A phenylalanine on a short helix of the target, an endospore coat-associated protein from Paenibacillus, sat at the centre of this site, touched by two helices of the starting minibinder. The binder's tail ran along a target strand. No binding measurements were used here: every structure and outcome was computed.

Target: MVYIKPNRGTGGKGIVKAEMFQSGAKRIYRYKLDTSQRNFSSFDPFFHSLRRVFGKKTYLIQKGIRMLRYKGRPFDVRIMVQKNERGHWEHTGTIGRLAHPNRIVTNYHSGGTPLALRILLSPHLRGPQRKQLENRLSLMGMVVAKHMQSGFPRIKEIGLDVGMDRHKTPWIFEVNSQPDPFIFLKLNKPSVFRRIFKLTRLHGRFRRFPLVSKKRR

Starting binder: MSAEQQIVYLMLMLYSYQQELRRIDDDDPEADRLRRKIEYYKRRLRAQLKENDPDVTDDEAREYVEAVVASMSSDDSSDSPGNIKIRIAIPWR

Here is the predicted structure of the unmutated complex.
Amino acid sequence: MVYIKPNRGTGGKGIVKAEMFQSGAKRIYRYKLDTSQRNFSSFDPFFHSLRRVFGKKTYLIQKGIRMLRYKGRPFDVRIMVQKNERGHWEHTGTIGRLAHPNRIVTNYHSGGTPLALRILLSPHLRGPQRKQLENRLSLMGMVVAKHMQSGFPRIKEIGLDVGMDRHKTPWIFEVNSQPDPFIFLKLNKPSVFRRIFKLTRLHGRFRRFPLVSKKRR
Amino acid sequence: MSAEQQIVYLMLMLYSYQQELRRIDDDDPEADRLRRKIEYYKRRLRAQLKENDPDVTDDEAREYVEAVVASMSSDDSSDSPGNIKIRIAIPWR
């Protein structure tokens, strides 16, 4: 199940609840918009229907969003949330991606230059306000992870791609269930990558990778 | 430096050179230098993996390193059958 939380000014209307579940031998994909509900027996029709509901709205919003810039270049944010060893969702990392200088791209998918979010936010927010925004992004990631798990019970990780407008409102552009851990190598905090990669391995990707030394006896 | 810290350093070097290689044309004179750097750090990573776990064979070390490098070469596993990707533009207040 995936929930998309609307702007607080809307009073909660416009929330789309998306879920997938097993009913006997059948897999059902469902989304709800206000009082309307649609069910699908396979993923492709479900995804295309859901995209039509949000695709045009997403396109128009992205086209109109003036994302924050650093040295004249737009940036987005990758937020990593993973189930830990105790089965709880944990915000494991946040990293910025600065758009390449030779590209006219507002797309969060482009391979930008990885930088700590603190650096990218430095022209926009001072320490206490930056920390408040970082806490807000952490909480958002945890809420989205729980919603994704409700619809997709086997998910153990998500990566969120987020842009921020001039009012510092976060905009979720993408949620991905197999997020790349290696971008976090570019932070000057190796412990962040180590934690992320440990949990990535716990959940089956690179499971047998021998990250720590076994002492010979 | 701990065995884990050494692995993280080698992965950082691989990731950095892979990103540089992605940004240039295949026929750029710099491309051959970057490919040699990547091969050097792949060899060092394989050696470190075998030192970390004596049960790891040469073939397994190659497999592990190639899987890491393959993952570094793509933005998320968007084409993987198990990946769920949802593209939406929604404000969060």
């Amino acid at each position: 199940m995936v929930y998309i939380k609307p702007n607080r000014g809307t009073g909660g209307k416009g929330i789309v609840k998306a879920e997938m579940f097993q009913s006997g031998a059948k897999r059902i994909y469902r989304y709800k918009l206000d009082t309307s509900q649609r069910n699908f027996s396979s993923f492709d029709p479900f995804f295309h229907s859901l995209r039509r509901v949000f695709g045009k709205k997403t396109y128009l919003i992205q086209k109109g969003i003036r994302m924050l810039r650093y040295k004249g270049r737009p940036f987005d944010v990758r937020i990593m949330v993973q189930k830990n060893e105790r089965g709880h969702w944990e915000h494991t990392g946040t990293i910025g991606r600065l758009a390449h200088p030779n590209r006219i791209v507002t797309n969060y998918h482009s391979g930008g230059t990885p930088l700590a979010l603190r650096i990218l936010l430095s022209p926009h927010l001072r320490g206490p306000q930056r920390k408040q925004l970082e806490n807000r992004l952490s909480l958002m990631g945890m809420v989205v992870a729980k919603h994704m798990q409700s619809g997709f019970p086997r998910i153990k990780e998500i990566g969120l791609d987020v842009g921020m407008d001039r009012h510092k409102t976060p905009w979720i552009f993408e949620v991905n269930s197999q997020p790349d851990p290696f971008i976090f190598l570019k932070l000057n905090k190796p412990s962040v990558f180590r934690r992320i990669f440990k949990l990535t391995r716990l959940h089956g990707r690179f499971r047998r990778f021998p990250l720590v030394s076994k002492k010979r006896r | 430096m701990s065995a884990e810290q050494q692995i993280v350093y080698l992965m950082l070097m691989l990731y950095s050179y892979q990103q540089e290689l992605r940004r240039i044309d295949d026929d750029d004179p710099e491309a051959d230098r970057l490919r040699r750097k990547i091969e050097y750090y792949k060899r060092r990573l394989r050696a470190q993996l075998k030192e970390n776990d004596p049960d790891v064979t040469d073939d397994e070390a190659r497999e592990y390193v190639e899987a890491v490098v393959a993952s570094m070469s793509s933005d998320d596993s968007s084409d993987s059958p198990g990946n769920i990707k949802i593209r939406i533009a929604i404000p969060w207040r």

Each step was compared with the parent sequence, the best design up to that point. Residues belong to the binder unless marked as the target's.

## Step 1: Positions 83 and 89

After N83->Y and A89->P, the binder was predicted to bind far more loosely. N83 had hydrogen-bonded to target N176, S177 and Q178, and A89 had rested on target F173, but the variant had no dependable bound arrangement. Tyrosine may have been too large, or proline may have distorted the tail. Neither was kept.

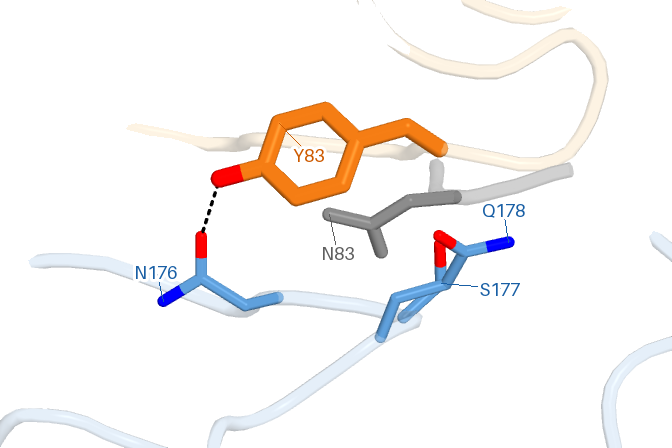
N83->Y near target N176, S177 and Q178, with the old side chain gray, the new one orange and the target's residues blue. The close-ups each come from a single predicted structure, whose polar contacts are dashed; the text counts only contacts that most of the models share.

## Step 2: Position 89

Once A89->N was in the sequence, predicted affinity was higher. Alanine had reached only target F173. Asparagine also touched target V2 and I61 and hydrogen-bonded to the backbone of target K63, so the longer side chain plausibly secured the tail. This became the parent sequence.

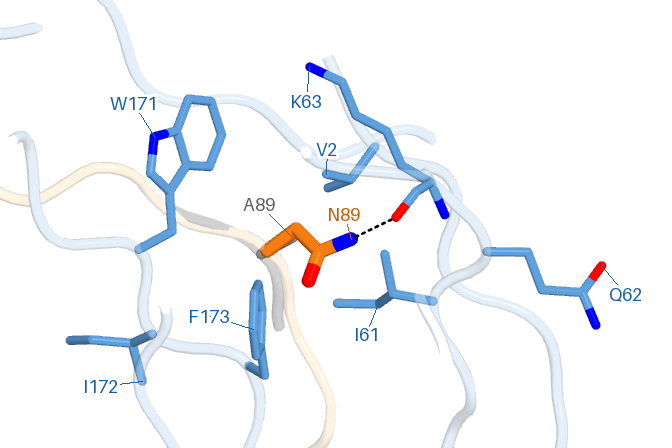
A89->N among target V2, I61, K63 and F173.

## Step 3: Positions 89 and 90

Next came N89->Q and I90->R, which helped predicted binding and were carried forward. The contacts did not explain why. Q89 retained only target F173, while R90 lost isoleucine's contact with target M20 and kept the backbone pairing with target I172.

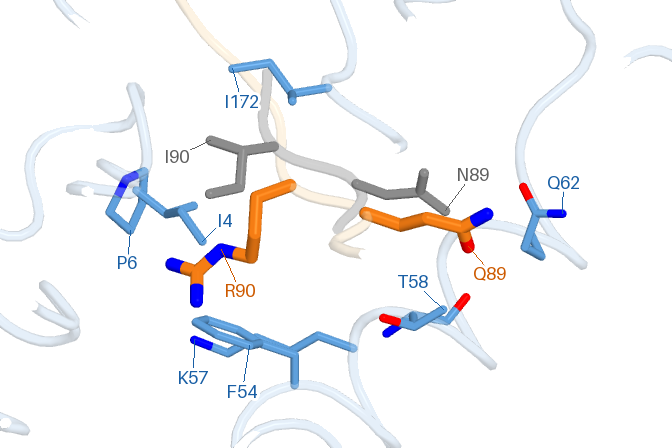
N89->Q and I90->R, shown with target T58, Q62 and I172.

## Step 4: Position 88

After I88->F, the binder likely bound about as before. In the tail, contact with target I4 gave way to target I172 and V175, while backbone pairing with target F173 persisted. One hydrophobic fit seemed as good as the other, and I88 stayed.

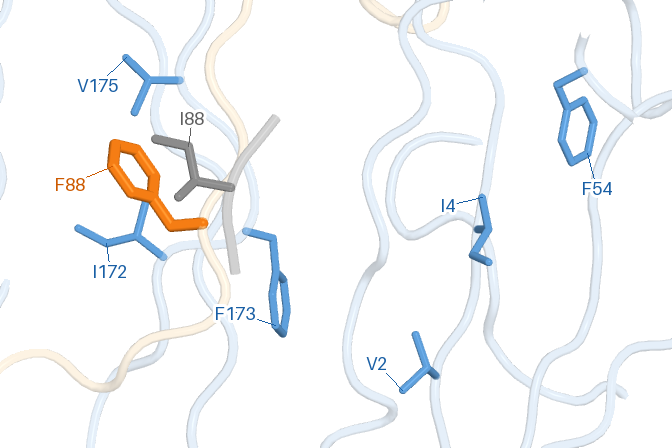
I88->F among target I4, I172, F173 and V175.

## Step 5: Positions 71 and 85

With S71->F and K85->R in place, computed affinity was lower. On the third helix, F71 spread over target D180, P181, F182 and F206 but lost serine's hydrogen bond to target D180. In the tail, R85 kept the salt bridge to target E174 but let go of target N176. Either substitution could have been responsible, and both were dropped.

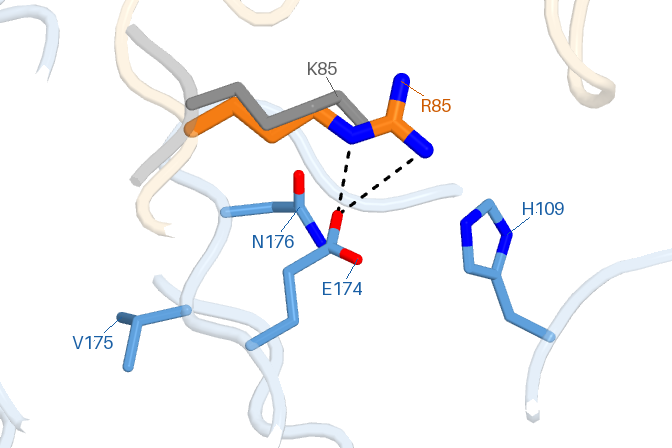
K85->R beside target E174 and N176.

## Step 6: Positions 19, 73, 75 and 93

The set Q19->M, S73->A, D75->G and R93->V improved modelled binding and entered the parent sequence. On the first helix, Q19 had only grazed target G112, whereas methionine's flexible, nonpolar chain lay against target Y108 and P114. The backbone of A73 gained a hydrogen bond to target H109. Positions 75 and 93 remained marginal to the interface. The new contacts offered a plausible explanation, though no substitution was tested alone.

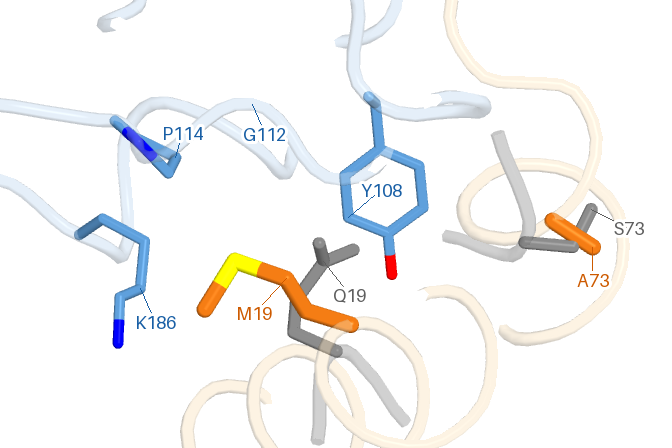
Q19->M and S73->A, shown with target Y108, G112 and P114.

## Step 7: Position 88

After I88->F in this newer parent sequence, predicted binding was essentially unchanged. The ring added target I4 and V175 to the existing contact with target I172, but Q89 lost a hydrogen bond it had made to the target K63 backbone. The extra bulk brought no net benefit, so isoleucine remained.

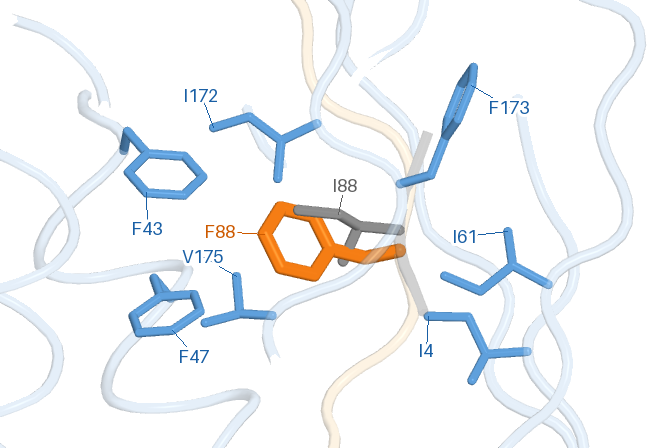
I88->F near target I4, I172 and V175, with the old binder laid onto the new pose.

## Step 8: Position 89

Once Q89->I was introduced, expected affinity stayed about level. Glutamine had touched target K63, I65 and F173. Isoleucine gave up the hydrogen bond to target K63 and settled against target T58, I61, W171 and F173, suggesting that nonpolar contact could stand in for it. Q89 was retained.

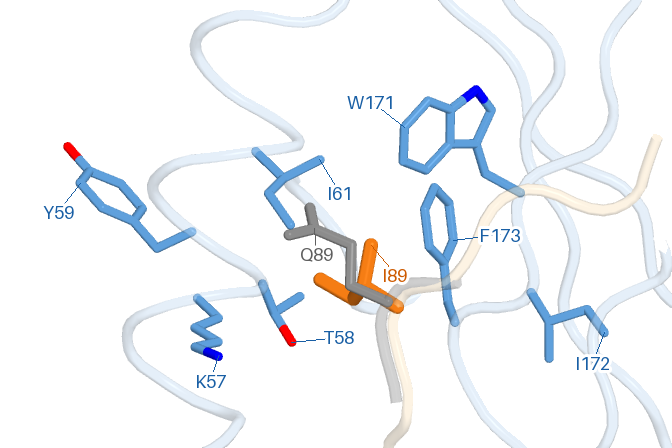
Q89->I near target T58, I61, W171 and F173, with the old binder laid onto the new pose.

## Step 9: Positions 71 and 92

The pair S71->G and W92->L made little difference to predicted binding. G71 lost the hydrogen bond to target D180. W92 had lain on target M140 and I172, whereas L92 moved to target G64, I65 and R66. The binder shifted, costing N52 several contacts while E4 gained a salt bridge to target R194. Gains may have offset losses, and the parent sequence stood.

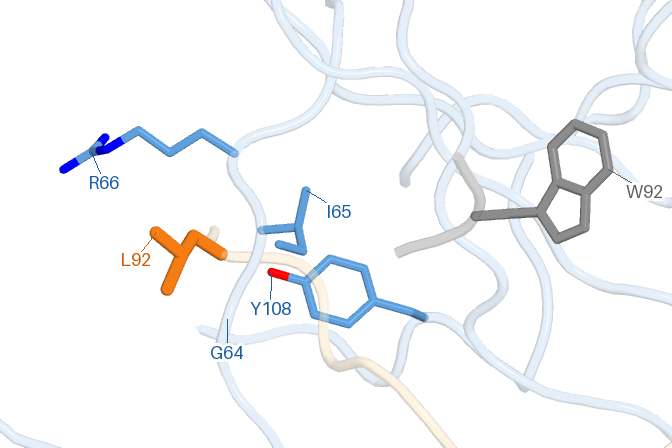
W92->L beside target G64, I65 and R66, with the old binder laid onto the new pose.

## Step 10: Positions 52, 64, 75 and 89

After N52->Y, Y64->A, G75->D and Q89->A, the binder likely bound far more loosely. N52, on the second helix, had hydrogen-bonded to the backbone of target P210, L211 and K214, but tyrosine merely touched target P210. A64 lost target P210 and the hydrogen bond to the target R208 backbone. A89 and D75 made only glancing contact. A weaker hold on the target's C-terminal loop probably contributed, and the set was discarded.

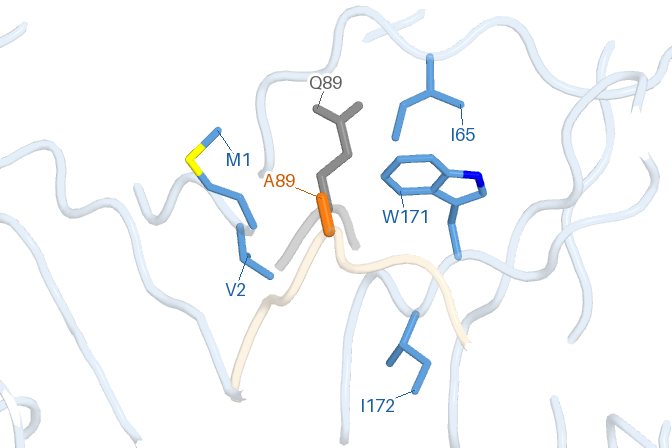
Q89->A with target I65, W171 and I172, the old binder laid onto the new pose.

## Step 11: Positions 52 and 64

With N52->F and Y64->A present, predicted affinity was far lower, and neither was kept. The binder could not be placed reliably. Both substitutions removed side chains that had hydrogen-bonded to the target's C-terminal loop, which supported that loop's importance without separating the two positions.

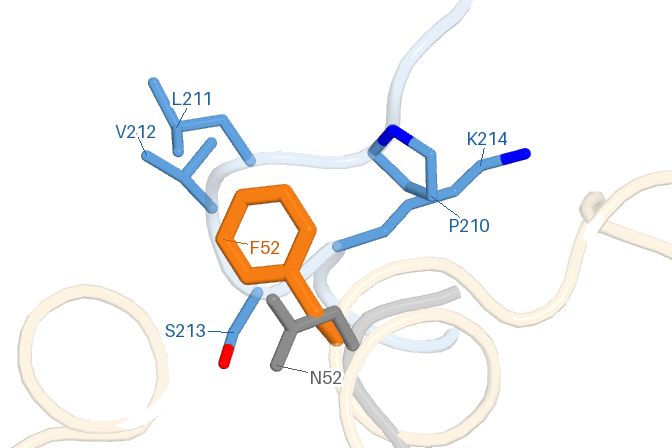
N52->F beside target P210 to K214, with the variant laid onto the earlier design's pose.

## Step 12: Positions 7, 22, 23 and 52

Together, I7->L, R22->Y, R23->Y and N52->S hurt modelled binding. I7 had touched target F209 and L211, R22 had hydrogen-bonded to target Y108, and R23 to target G111 and T113. None of the replacements, including S52, held steady contact, and the first helix moved toward target H147, M148 and S150. Losing several polar anchors may have allowed the shift. The parent sequence was unchanged.

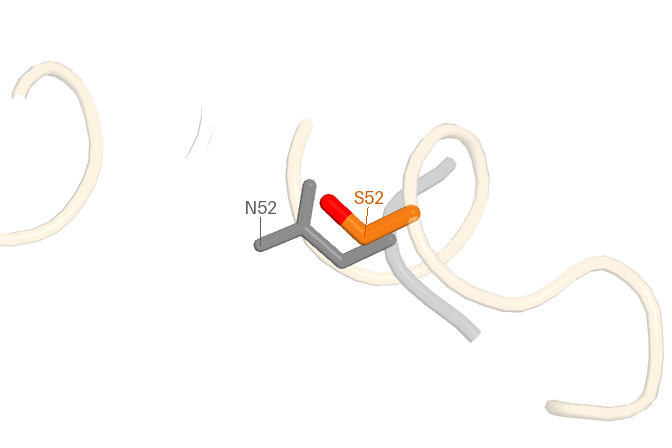
N52->S with the old binder laid onto the new pose and no target residue close enough to draw.

## Step 13: Positions 4, 49, 79 and 85

After E4->R, L49->V, D79->E and K85->L, predicted binding was far weaker, with no trustworthy complex. E4 had lain against target R194, where arginine might be repelled. L49 had touched target F209 and P210, and leucine at 85 could not replace the salt bridge to target E174. D79 had lacked a steady partner. The cause stayed unresolved, and all were dropped.

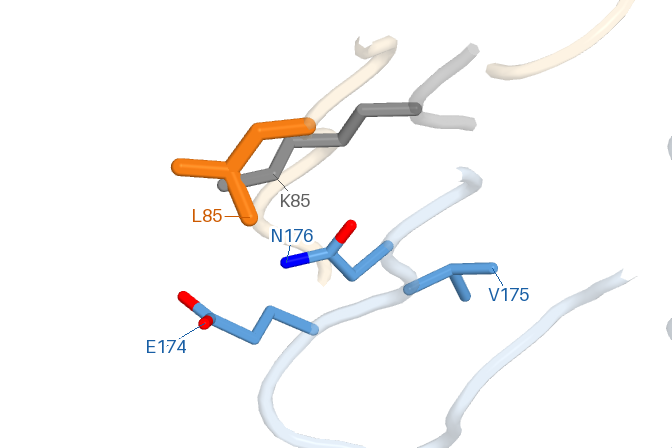
K85->L beside target E174, V175 and N176.

## Step 14: Positions 52, 64, 84 and 91

Once N52->E, Y64->R, I84->M and P91->N were in, expected affinity was lower. E52 hydrogen-bonded to target S213 but lost asparagine's bonds to the loop backbone. R64 lost target P210 and placed positive charge near target R208. M84 added target I155, and N91 still touched target W171. The changes at the loop seemed the likelier cause, and nothing was carried forward.

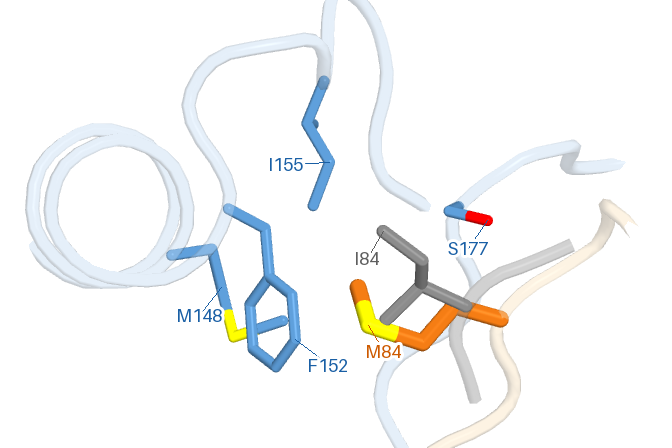
I84->M near target F152, I155 and S177, with the old binder laid onto the new pose.

## Step 15: Positions 12, 64, 67 and 84

The combination L12->Q, Y64->H, A67->M and I84->V left predicted binding about the same and was not adopted. Q12 still touched target L185, M67 target F206, and V84 target F152. H64 lost tyrosine's hydrogen bond but still covered target R208, F209 and P210, suggesting that the ring mattered more than the hydroxyl.

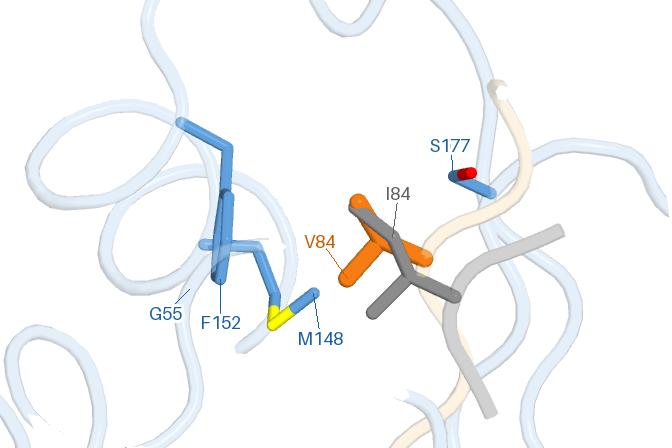
I84->V near target F152 and S177, with the old binder laid onto the new pose.

## Step 16: Position 87

After R87->Q, the binder likely bound much as before. The tail's salt bridge to target E174 became a hydrogen bond, and a positive charge near target K5 was removed. These effects may have cancelled, and R87 stayed.

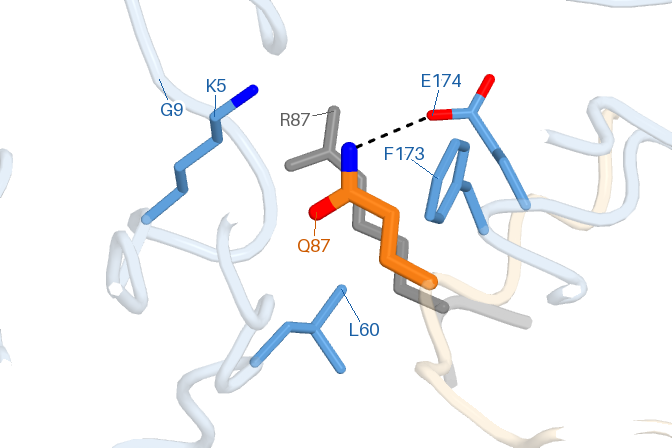
R87->Q near target K5 and E174.

## Step 17: Positions 11, 68, 82 and 83

With M11->L, V68->A, G82->N and N83->G in the sequence, computed affinity was far lower, and no credible bound arrangement emerged. M11 had nestled among target F182, L185, F193, F197 and F209, and V68 against target F182, F206 and F209. G82 had only brushed the target, but glycine at 83 removed a hydrogen-bonding side chain. A poorer hydrophobic fit, a looser tail or both may have been responsible. None was kept.

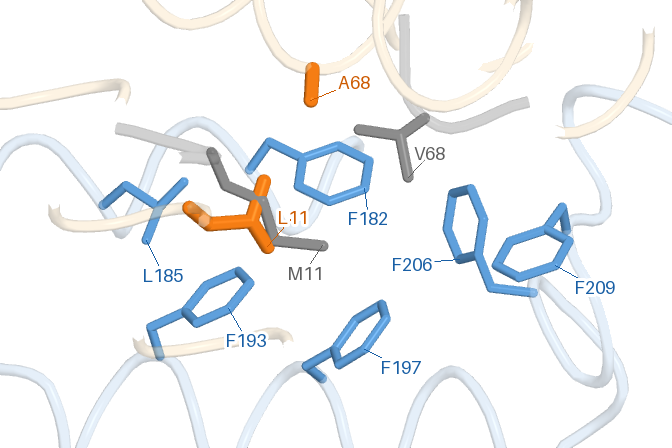
M11->L and V68->A among target F182, L185, F193, F197, F206 and F209.

## The resulting design

The best design came from step 6 and was predicted to bind far better than the start. It carried Q19->M, S73->A, D75->G, A89->Q, I90->R and R93->V.

Final binder: MSAEQQIVYLMLMLYSYQMELRRIDDDDPEADRLRRKIEYYKRRLRAQLKENDPDVTDDEAREYVEAVVASMASGDSSDSPGNIKIRIQRPWV

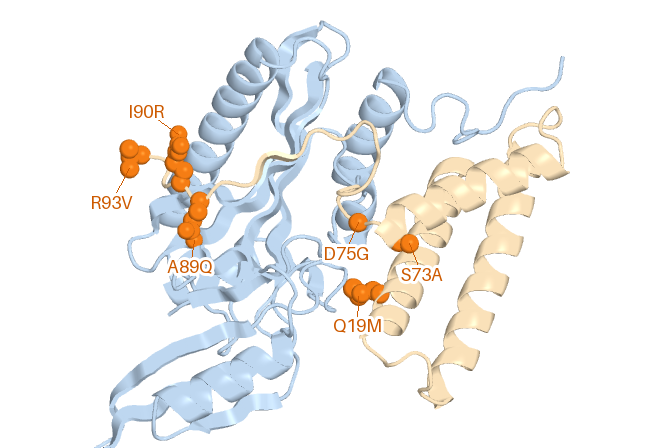
The final complex, with the target pale blue, the binder pale orange and side chains that differ from the start as orange spheres.

## What the target wants

The predictions favored covering the phenylalanine-rich patch around target F182 with nonpolar and aromatic side chains, here M11, Y15, L49 and V68. M19 extended that surface to target Y108 and P114, beside the hydrogen bonds of R22 and R23. At the target's C-terminal loop, they favored asparagine at 52 to bind the backbone and a ring at 64.

Along target I172 to S177, the models favored a backbone-paired tail with N83, nonpolar residues at 84, 86 and 88, K85 for target E174, and a polar partner for that glutamate at 87. Position 89 did better with asparagine than alanine, and also accepted glutamine or isoleucine.

The predictions argued against sets that replaced N52 or N83, put alanine or arginine at 64, or trimmed the hydrophobic centre, although none of these substitutions was tested alone. Phenylalanine at 88 added bulk without a predicted gain.